Engineer: The surface to cover is a patch of strands and neighbouring loops on MreC, a cell shape-determining protein from an Actinomycetes bacterium.

The target sequence is: MRENQGLTFAPGIPSVAAEVVAASPGNFEDTIAINRGTKDGVSIGMPVVSGEGVIGRISGVARSRSTIRLITDPDSGIGVRFSLTNTFAVAQGRSGSNLMRVDFVAPDTTVKKGELIVTSGLQNAAYPSGLPVGKVASIDRSVANLDQTIYATPLVDLRRIEFVRVLLWTGTGSAG

The starting minibinder, 63 residues long, is: SNEERRYRRALTIIAMLLLERQGKLNAERIAEVAKEATERLMKLPGRATQKSVVEAVDLVAAQ

In silico complex, binder last:
């Protein structure tokens, strides 16, 4: 809690504080519910962060409550870049896993275990640029295809989220 | 299928990022090129790589 107050990831972007009211760690879906909804300015697609980084996007809204699809959900896809090289990639959730698969990395890109990945800033359409997402956990290289497959862990412990901020990001709907 | 939609979305995201980095096209043209390149990639066997996405976007952008 205390550390989160000093780590505003997106200064100048309005946000709404929210409390987690339901989570289903035993289910196949990686979603949580929060106590903010349309009456609070929340809309589908808005990014959600916790004190350490991105946790997901709003996937459903009601007047007083919303659901968040977490970045580890298989239906989640997020454009990222590696903090050291600014190389673009896509992080995808995996069913039943605390890992994201980071795809479309050119095989000649230098990637280091423990390296931070951040949101890519794709014209501010889905996420603001530079929000912390995760760290590189492992790197698999396919010599036959000249590919890299990278796995990353989220920065936030998604099983222990109590409080979040919904970023009221105006560009989230433009990419469609 | 959900897997197909997920893959299509991922291809479109990476295509748009690559085109934006090139800095040669406006946003509307980037969206058009990324969508068409994605559909071409979806018809190929096997999983696309960043190199094959670059090749597809360059081909479509040259039209």
């Amino acid at each position: 809690m205390r550390e989160n107050q000093g780590l505003t990831f997106a200064p100048g972007i309005p946000s709404v504080a929210a409390e987690v009211v339901a989570a289903s760690p035993g289910n196949f879906e990686d979603t949580i519910a929060i106590n903010r909804g349309t009456k609070d300015g929340v809309s589908i697609g808005m990014p959600v962060v916790s004190g350490e980084g991105v946790i997901g996007r709003i996937s459903g809204v009601a007047r007083s409550r919303s659901t968040i699809r977490l970045i580890t959900d298989p239906d989640s896809g997020i454009g990222v870049r590696f903090s050291l090289t600014n190389t673009f990639a896509v992080a995808q959730g995996r069913s039943g896993s605390n890992l994201m698969r980071v795809d479309f990395v050119a095989p000649d890109t230098t990637v280091k275990k423990g390296e931070l990945i951040v949101t890519s800033g794709l014209q501010n359409a889905a996420y603001p640029s530079g929000l912390p997402v995760g760290k590189v956990a492992s790197i698999d290289r396919s010599v036959a295809n000249l590919d890299q497959t990278i796995y990353a862990t989220p920065l936030v412990d998604l099983r222990r989220i109590e409080f979040v901020r919904v970023l009221l990001w105006t560009g989230t709907g433009s990419a469609g | 299928s959900n897997e197909e939609r997920r893959y299509r979305r991922a291809l479109t995201i990476i295509a748009m990022l690559l085109l934006e980095r090139q800095g040669k096209l406006n946003a509307e043209r980037i969206a058009e090129v990324a969508k068409e390149a994605t559909e071409r990639l979806m018809k190929l066997p096997g999983r696309a790589t960043q190199k094959s996405v670059v090749e597809a976007v360059d081909l479509v952008a040259a039209q």

How do they meet?

Analyst: Every structure and binding effect here is a computed prediction, with nothing measured. The binder lays its first helix across the target's Phe88, Val90 and Phe104, reaching from Pro74 and Asp75 at one end to Leu122 and Gln123 at the other.

Engineer: The first step is I14F, in that helix. What happens?

Analyst: A large predicted loss. The binder's Ile14 rests against the target's Phe88, Ala89, Val90 and Phe104, and with phenylalanine there, no reliable complex emerges. The ring may not fit this hydrophobic patch as the helix currently sits.

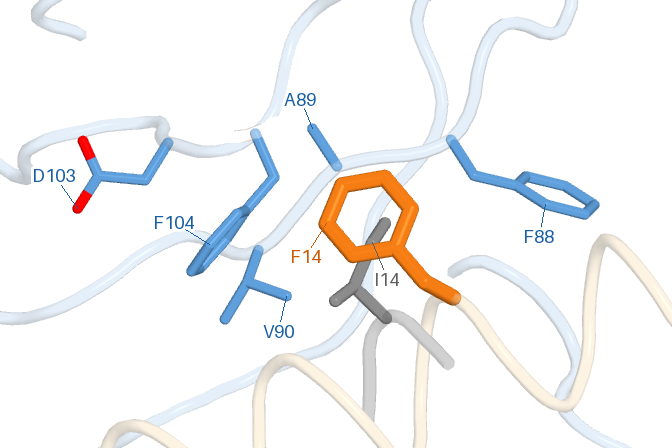
I14F near the target's Phe88, Val90 and Phe104, with the old side chain gray, the new one orange and target residues blue. In every panel, a dashed line is a polar contact in that particular model; some don't hold up in repeat predictions, and the text doesn't count them.

Engineer: What about Q50M, in the third helix?

Analyst: It is predicted to bind far more weakly, with no dependable placement. The binder's Gln50 only grazes the target's Phe88, Phe104, Val105 and Ala106. Methionine gives up a hydrogen-bonding amide, but such light contacts don't explain the drop.

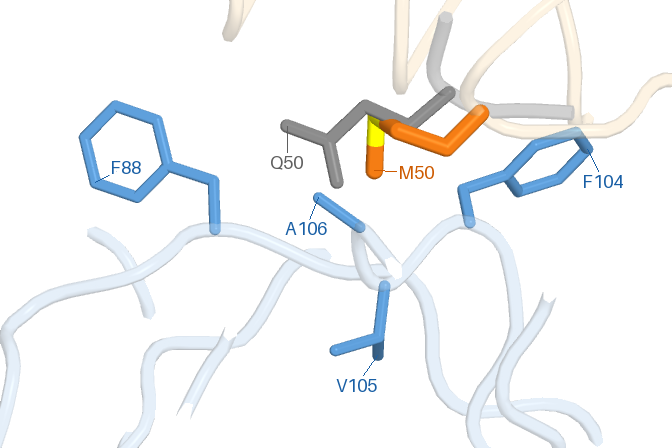
Q50M beside the target's Phe88, Phe104, Val105 and Ala106.

Engineer: And R47V, in the loop before that helix?

Analyst: The predicted loss is large, and the docking becomes uncertain. The binder's Arg47 forms a salt bridge with the target's Asp103, though it also lies near the like-charged Arg101. Valine removes both, and the attraction probably matters more.

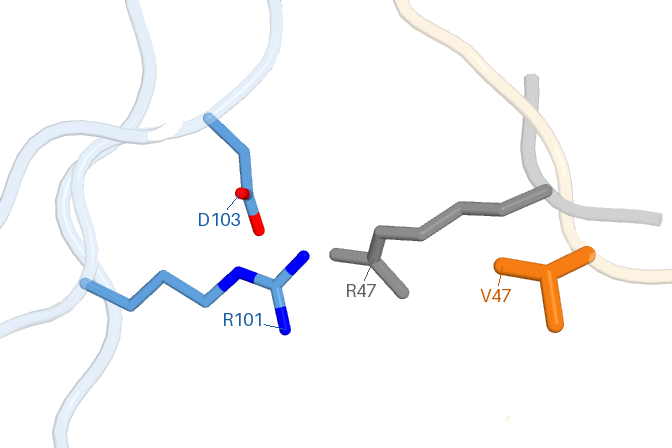
R47V with the target's Arg101 and Asp103.

Engineer: How does L18P fare?

Analyst: It brings a large predicted loss and no trustworthy pose. The binder's Leu18 merely brushes the target's Phe88, so the likelier cause is structural: proline lacks a backbone amide hydrogen and would disrupt the first helix.

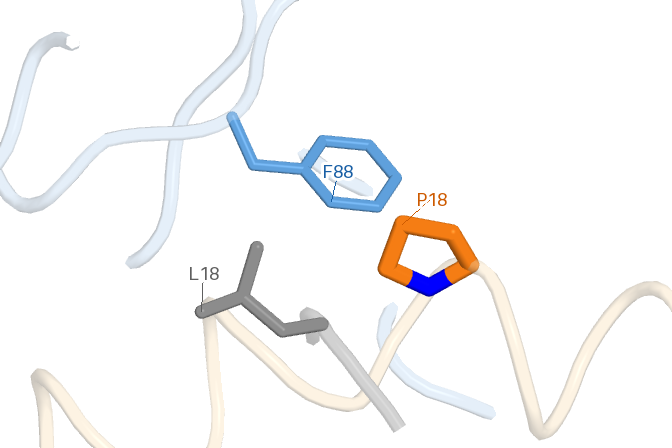
L18P near the target's Phe88.

Engineer: Next comes A10K+M16L, both in the first helix.

Analyst: The pair is predicted to bind much more weakly, without a settled complex. The binder's Ala10 is just within reach of the target's Val90, Gln92 and Phe104, and its Met16 skims Leu122. Lysine could crowd the interface, but this step can't separate the edits.

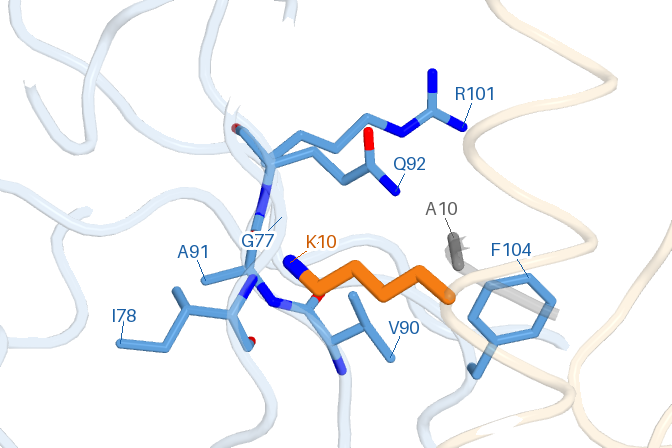
A10K with the target's Val90, Gln92 and Phe104.

Engineer: What does E20L do?

Analyst: It gives a large predicted loss. The binder's Glu20 lies against the target's Leu122 and Gln123 and hydrogen-bonds to the Gln123 backbone. Leucine cannot make that bond, which may be why no convincing pose remains.

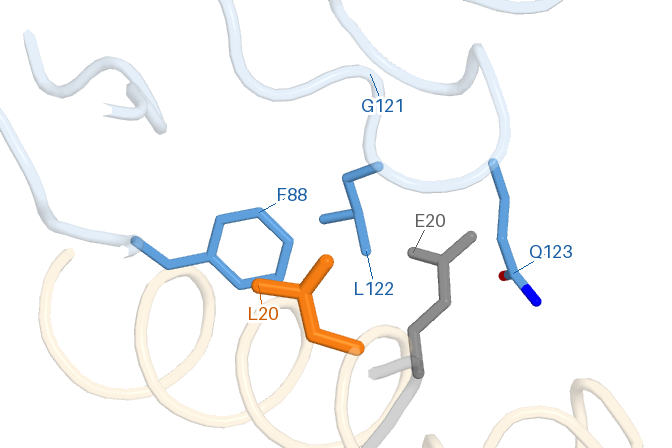
E20L beside the target's Leu122 and Gln123.

Engineer: And E28K, in the second helix?

Analyst: That is a predicted gain, and it becomes the parent sequence. Neither side chain touches the target consistently. Elsewhere, the binder's Arg6 gains a backbone hydrogen bond to the target's Gln92, while its Arg9 bonds to the Pro74 backbone and rests on Asp75. The charge reversal presumably acts indirectly.

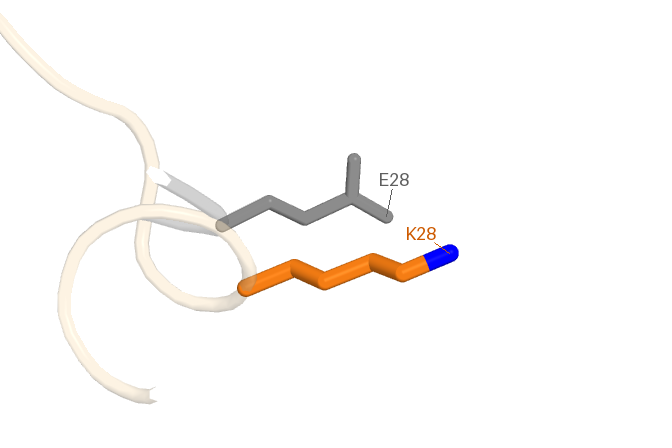
E28K, with no target residue close enough to draw.

Engineer: With Lys28 in place, what does I14F give?

Analyst: A large predicted loss against the new parent sequence. The binder's Ile14 still covers the target's Phe88, Ala89, Val90 and Phe104, and the variant has no clear placement. The distant lysine apparently does nothing to accommodate the ring.

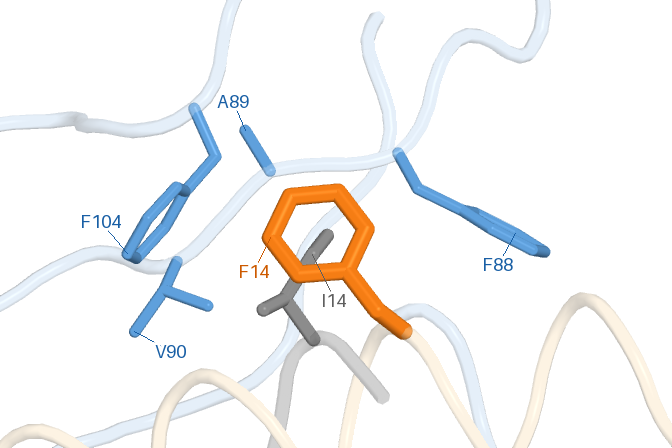
I14F among the target's Phe88, Ala89, Val90 and Phe104.

Engineer: What about R21L+Q50Y?

Analyst: This variant is predicted to bind more weakly. The binder's Leu21 keeps Arg21's contact with the target's Phe88 but loses its hydrogen bond to the Asn86 backbone. Tyr50 spreads over the target's Phe104 through Pro107, giving up Gln50's hydrogen bonds with Phe104 and Asp147. The binder's Ile14 also leaves Phe88 and Ala89, and its Arg9 loses the bond to Pro74. The added packing seems not to repay these losses, though either edit could be responsible.

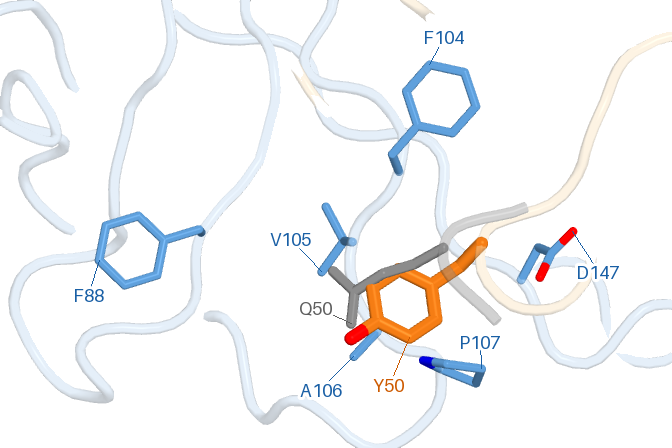
Q50Y with the target's Phe104, Val105, Ala106, Pro107 and Asp147.

Engineer: The next step is V53I, in the third helix.

Analyst: It is predicted to bind more tightly, so Ile53 joins Lys28 in the parent sequence. The binder's Val53 makes no lasting contact, whereas isoleucine, one carbon larger, reaches the target's Phe104. That hydrophobic contact plausibly outweighs the packing lost between the binder's Gln50 and Phe104, and between its Ala27 and Gln123.

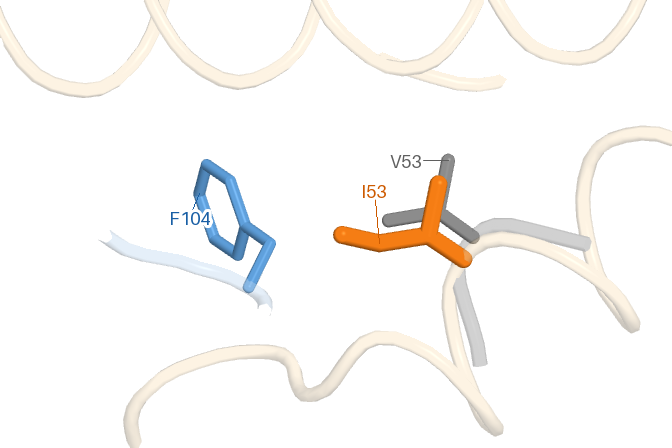
V53I beside the target's Phe104.

Engineer: How about L11E+R21K?

Analyst: A large predicted loss follows, with the pose in doubt. Glutamate puts a charge where the binder's Leu11 meets the target's Phe104 ring. Lysine keeps Arg21's charge but may not reproduce its packing on Phe88 or its bond to the Asn86 backbone. Both could contribute.

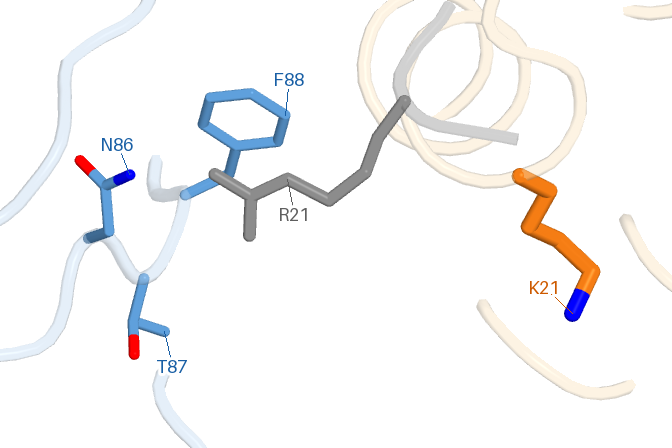
R21K near the target's Asn86, Thr87 and Phe88.

Engineer: And A10K by itself?

Analyst: Alone, it is predicted to bind far more weakly, and no firm complex forms. The binder's Ala10 now sits against the target's Phe104, so a long, charged side chain may have trouble settling there in this parent sequence.

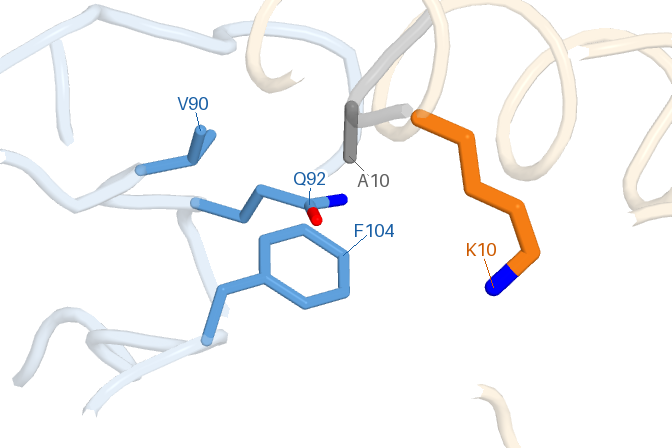
A10K beside the target's Val90, Gln92 and Phe104.

Engineer: What comes of I14F+M16L?

Analyst: Another large predicted loss without a reliable pose. The binder's Ile14 contacts the target's Phe88, Ala89 and Phe104, while its Met16 only grazes Asn124. The result resembles the earlier I14F steps, although a share for Leu16 can't be excluded.

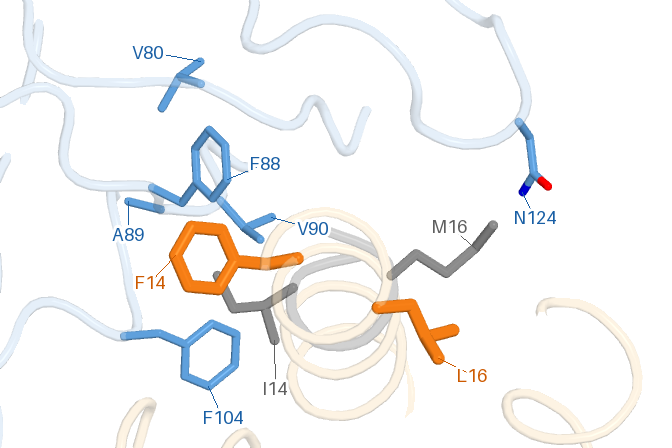
I14F+M16L with the target's Phe88, Ala89, Phe104 and Asn124.

Engineer: And A10K+I14F?

Analyst: Together they give a predicted gain, and both enter the parent sequence. Where the binder's Ala10 met only the target's Phe104, Lys10 lies along Val90, Gln92 and Phe104, hydrogen-bonds to Gln92 and forms a salt bridge with Asp103. Phe14 keeps Ile14's contacts and adds Val90, and the binder's Gln50 settles against Phe104 and Ala106. In exchange, its Arg47 loses Asp103, its Arg21 loses the Asn86 bond and its Leu17 leaves Ser120.

Each edit is a predicted loss in every earlier step that includes it, so they seem to depend on each other. Perhaps together they favor a shifted seating of the helix that neither supports alone.

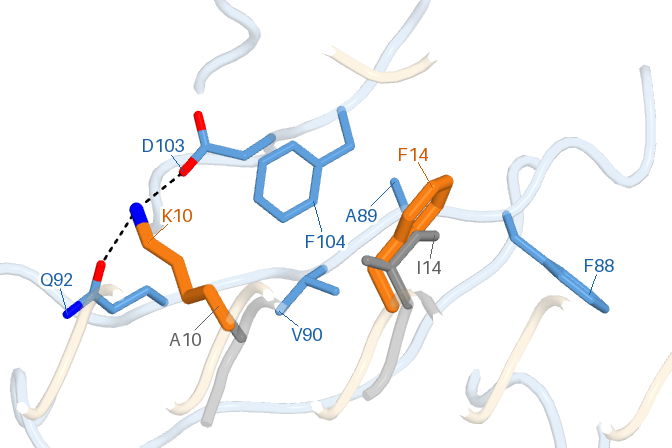
A10K+I14F with the target's Phe88, Val90, Gln92, Asp103 and Phe104.

Engineer: What does R21L do on this parent sequence?

Analyst: The predicted loss is large, leaving no credible placement. The binder's Arg21 now only packs against the target's Phe88, so a lost Asn86 bond can't be the reason. Leucine does reach that ring in the earlier R21L+Q50Y variant, so the contacts leave this unexplained.

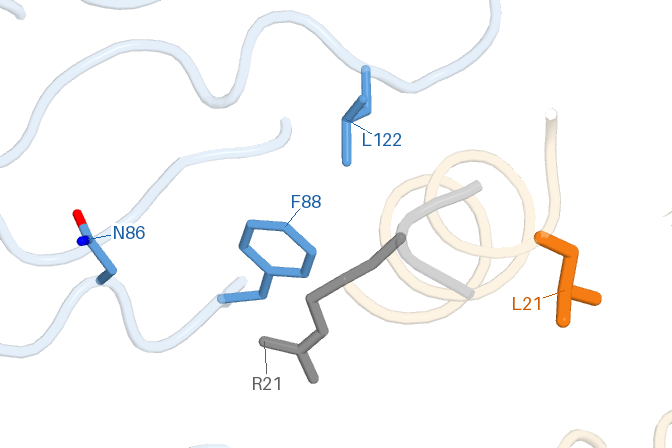
R21L near the target's Asn86, Phe88 and Leu122.

Engineer: Next is R5D+T49L.

Analyst: It is predicted to bind much more weakly, with an unresolved pose. The binder's Arg5 forms a salt bridge with the target's Asp75, which aspartate would repel. Its Thr49 rests on Asp147, a polar partner ill suited to leucine. The charge reversal is a natural suspect, but neither edit is isolated.

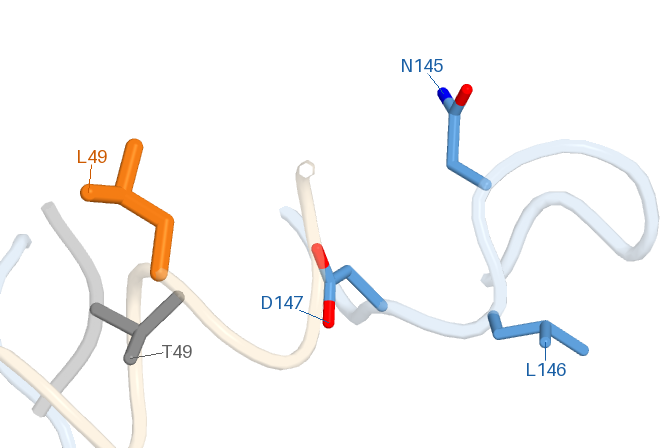
T49L beside the target's Asn145, Leu146 and Asp147.

Engineer: What about L11F+A48P?

Analyst: These edits produce a large predicted loss. The binder's Phe11 touches the target's Phe104 just as Leu11 does, while Pro48 loses Ala48's faint contacts with Phe104 and Asp147. So small a change explains little; the ring's bulk or a stiffened loop might be involved.

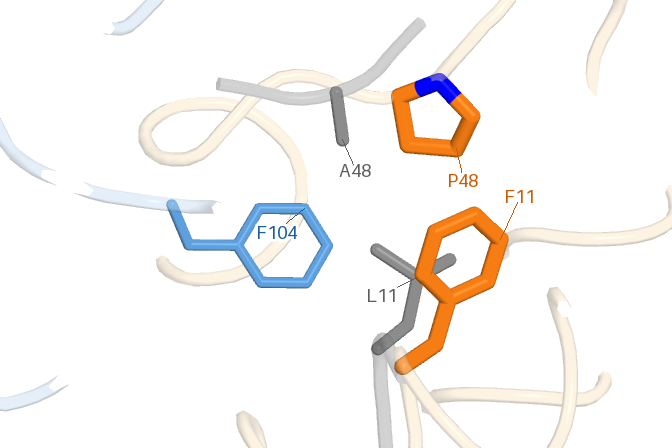
L11F+A48P with the target's Phe104.

Engineer: And F14H?

Analyst: Histidine is predicted to bind far more weakly. The binder's His14 keeps the target's Val90 and Phe104 but loses Phe88 and Ala89, and its Gln50 slips off Ala106. A smaller, more polar ring probably covers this hydrophobic patch poorly.

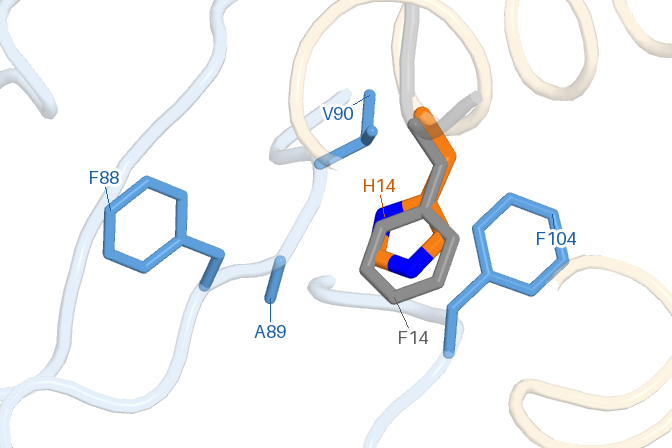
F14H among the target's Phe88, Ala89, Val90 and Phe104.

Engineer: Which design is best overall?

Analyst: The one carrying A10K+I14F+E28K+V53I, a large predicted gain over the start, with a confidently modelled interface.

Its sequence is: SNEERRYRRKLTIFAMLLLERQGKLNAKRIAEVAKEATERLMKLPGRATQKSIVEAVDLVAAQ

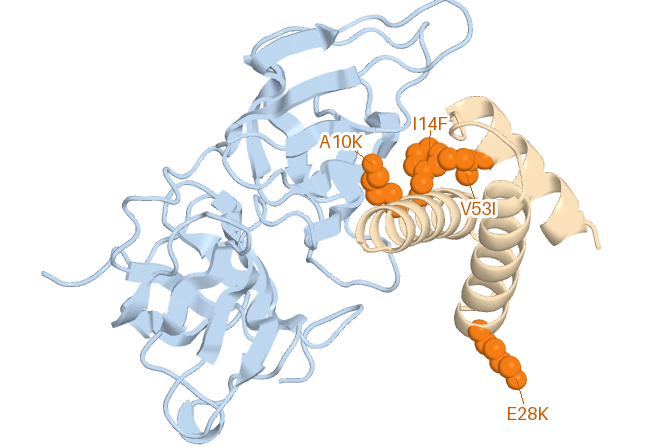
The final complex, with the target pale blue, the binder pale orange and the side chains that differ from the start as orange spheres.

Engineer: So what does this target want from a binder?

Analyst: The predictions favor hydrophobic cover over the target's Phe88, Ala89, Val90 and Phe104, supplied by the binder's Leu11, Ile13, Phe14, Leu17 and Ile53. Phenylalanine at binder position 14 is favored only alongside Lys10, whose long chain crosses that patch and ends at the target's Gln92 and Asp103.

Around this core they favor polar partners: the binder's Arg5, Arg6 and Arg9 at the target's Asp75, its Glu20 at the Gln123 backbone, its Arg21 over Phe88, and its Thr49 and Gln50 by Asp147. Lys28 is favored without any steady contact.

They disfavor proline in the first helix, histidine at position 14, and hydrophobic replacements for the binder's Glu20, Arg21 or Gln50. Valine at 47 is disfavored where Arg47 pairs with Asp103. Acidic residues facing the target's Asp75 or Phe104 also look risky, though that evidence comes only from paired edits.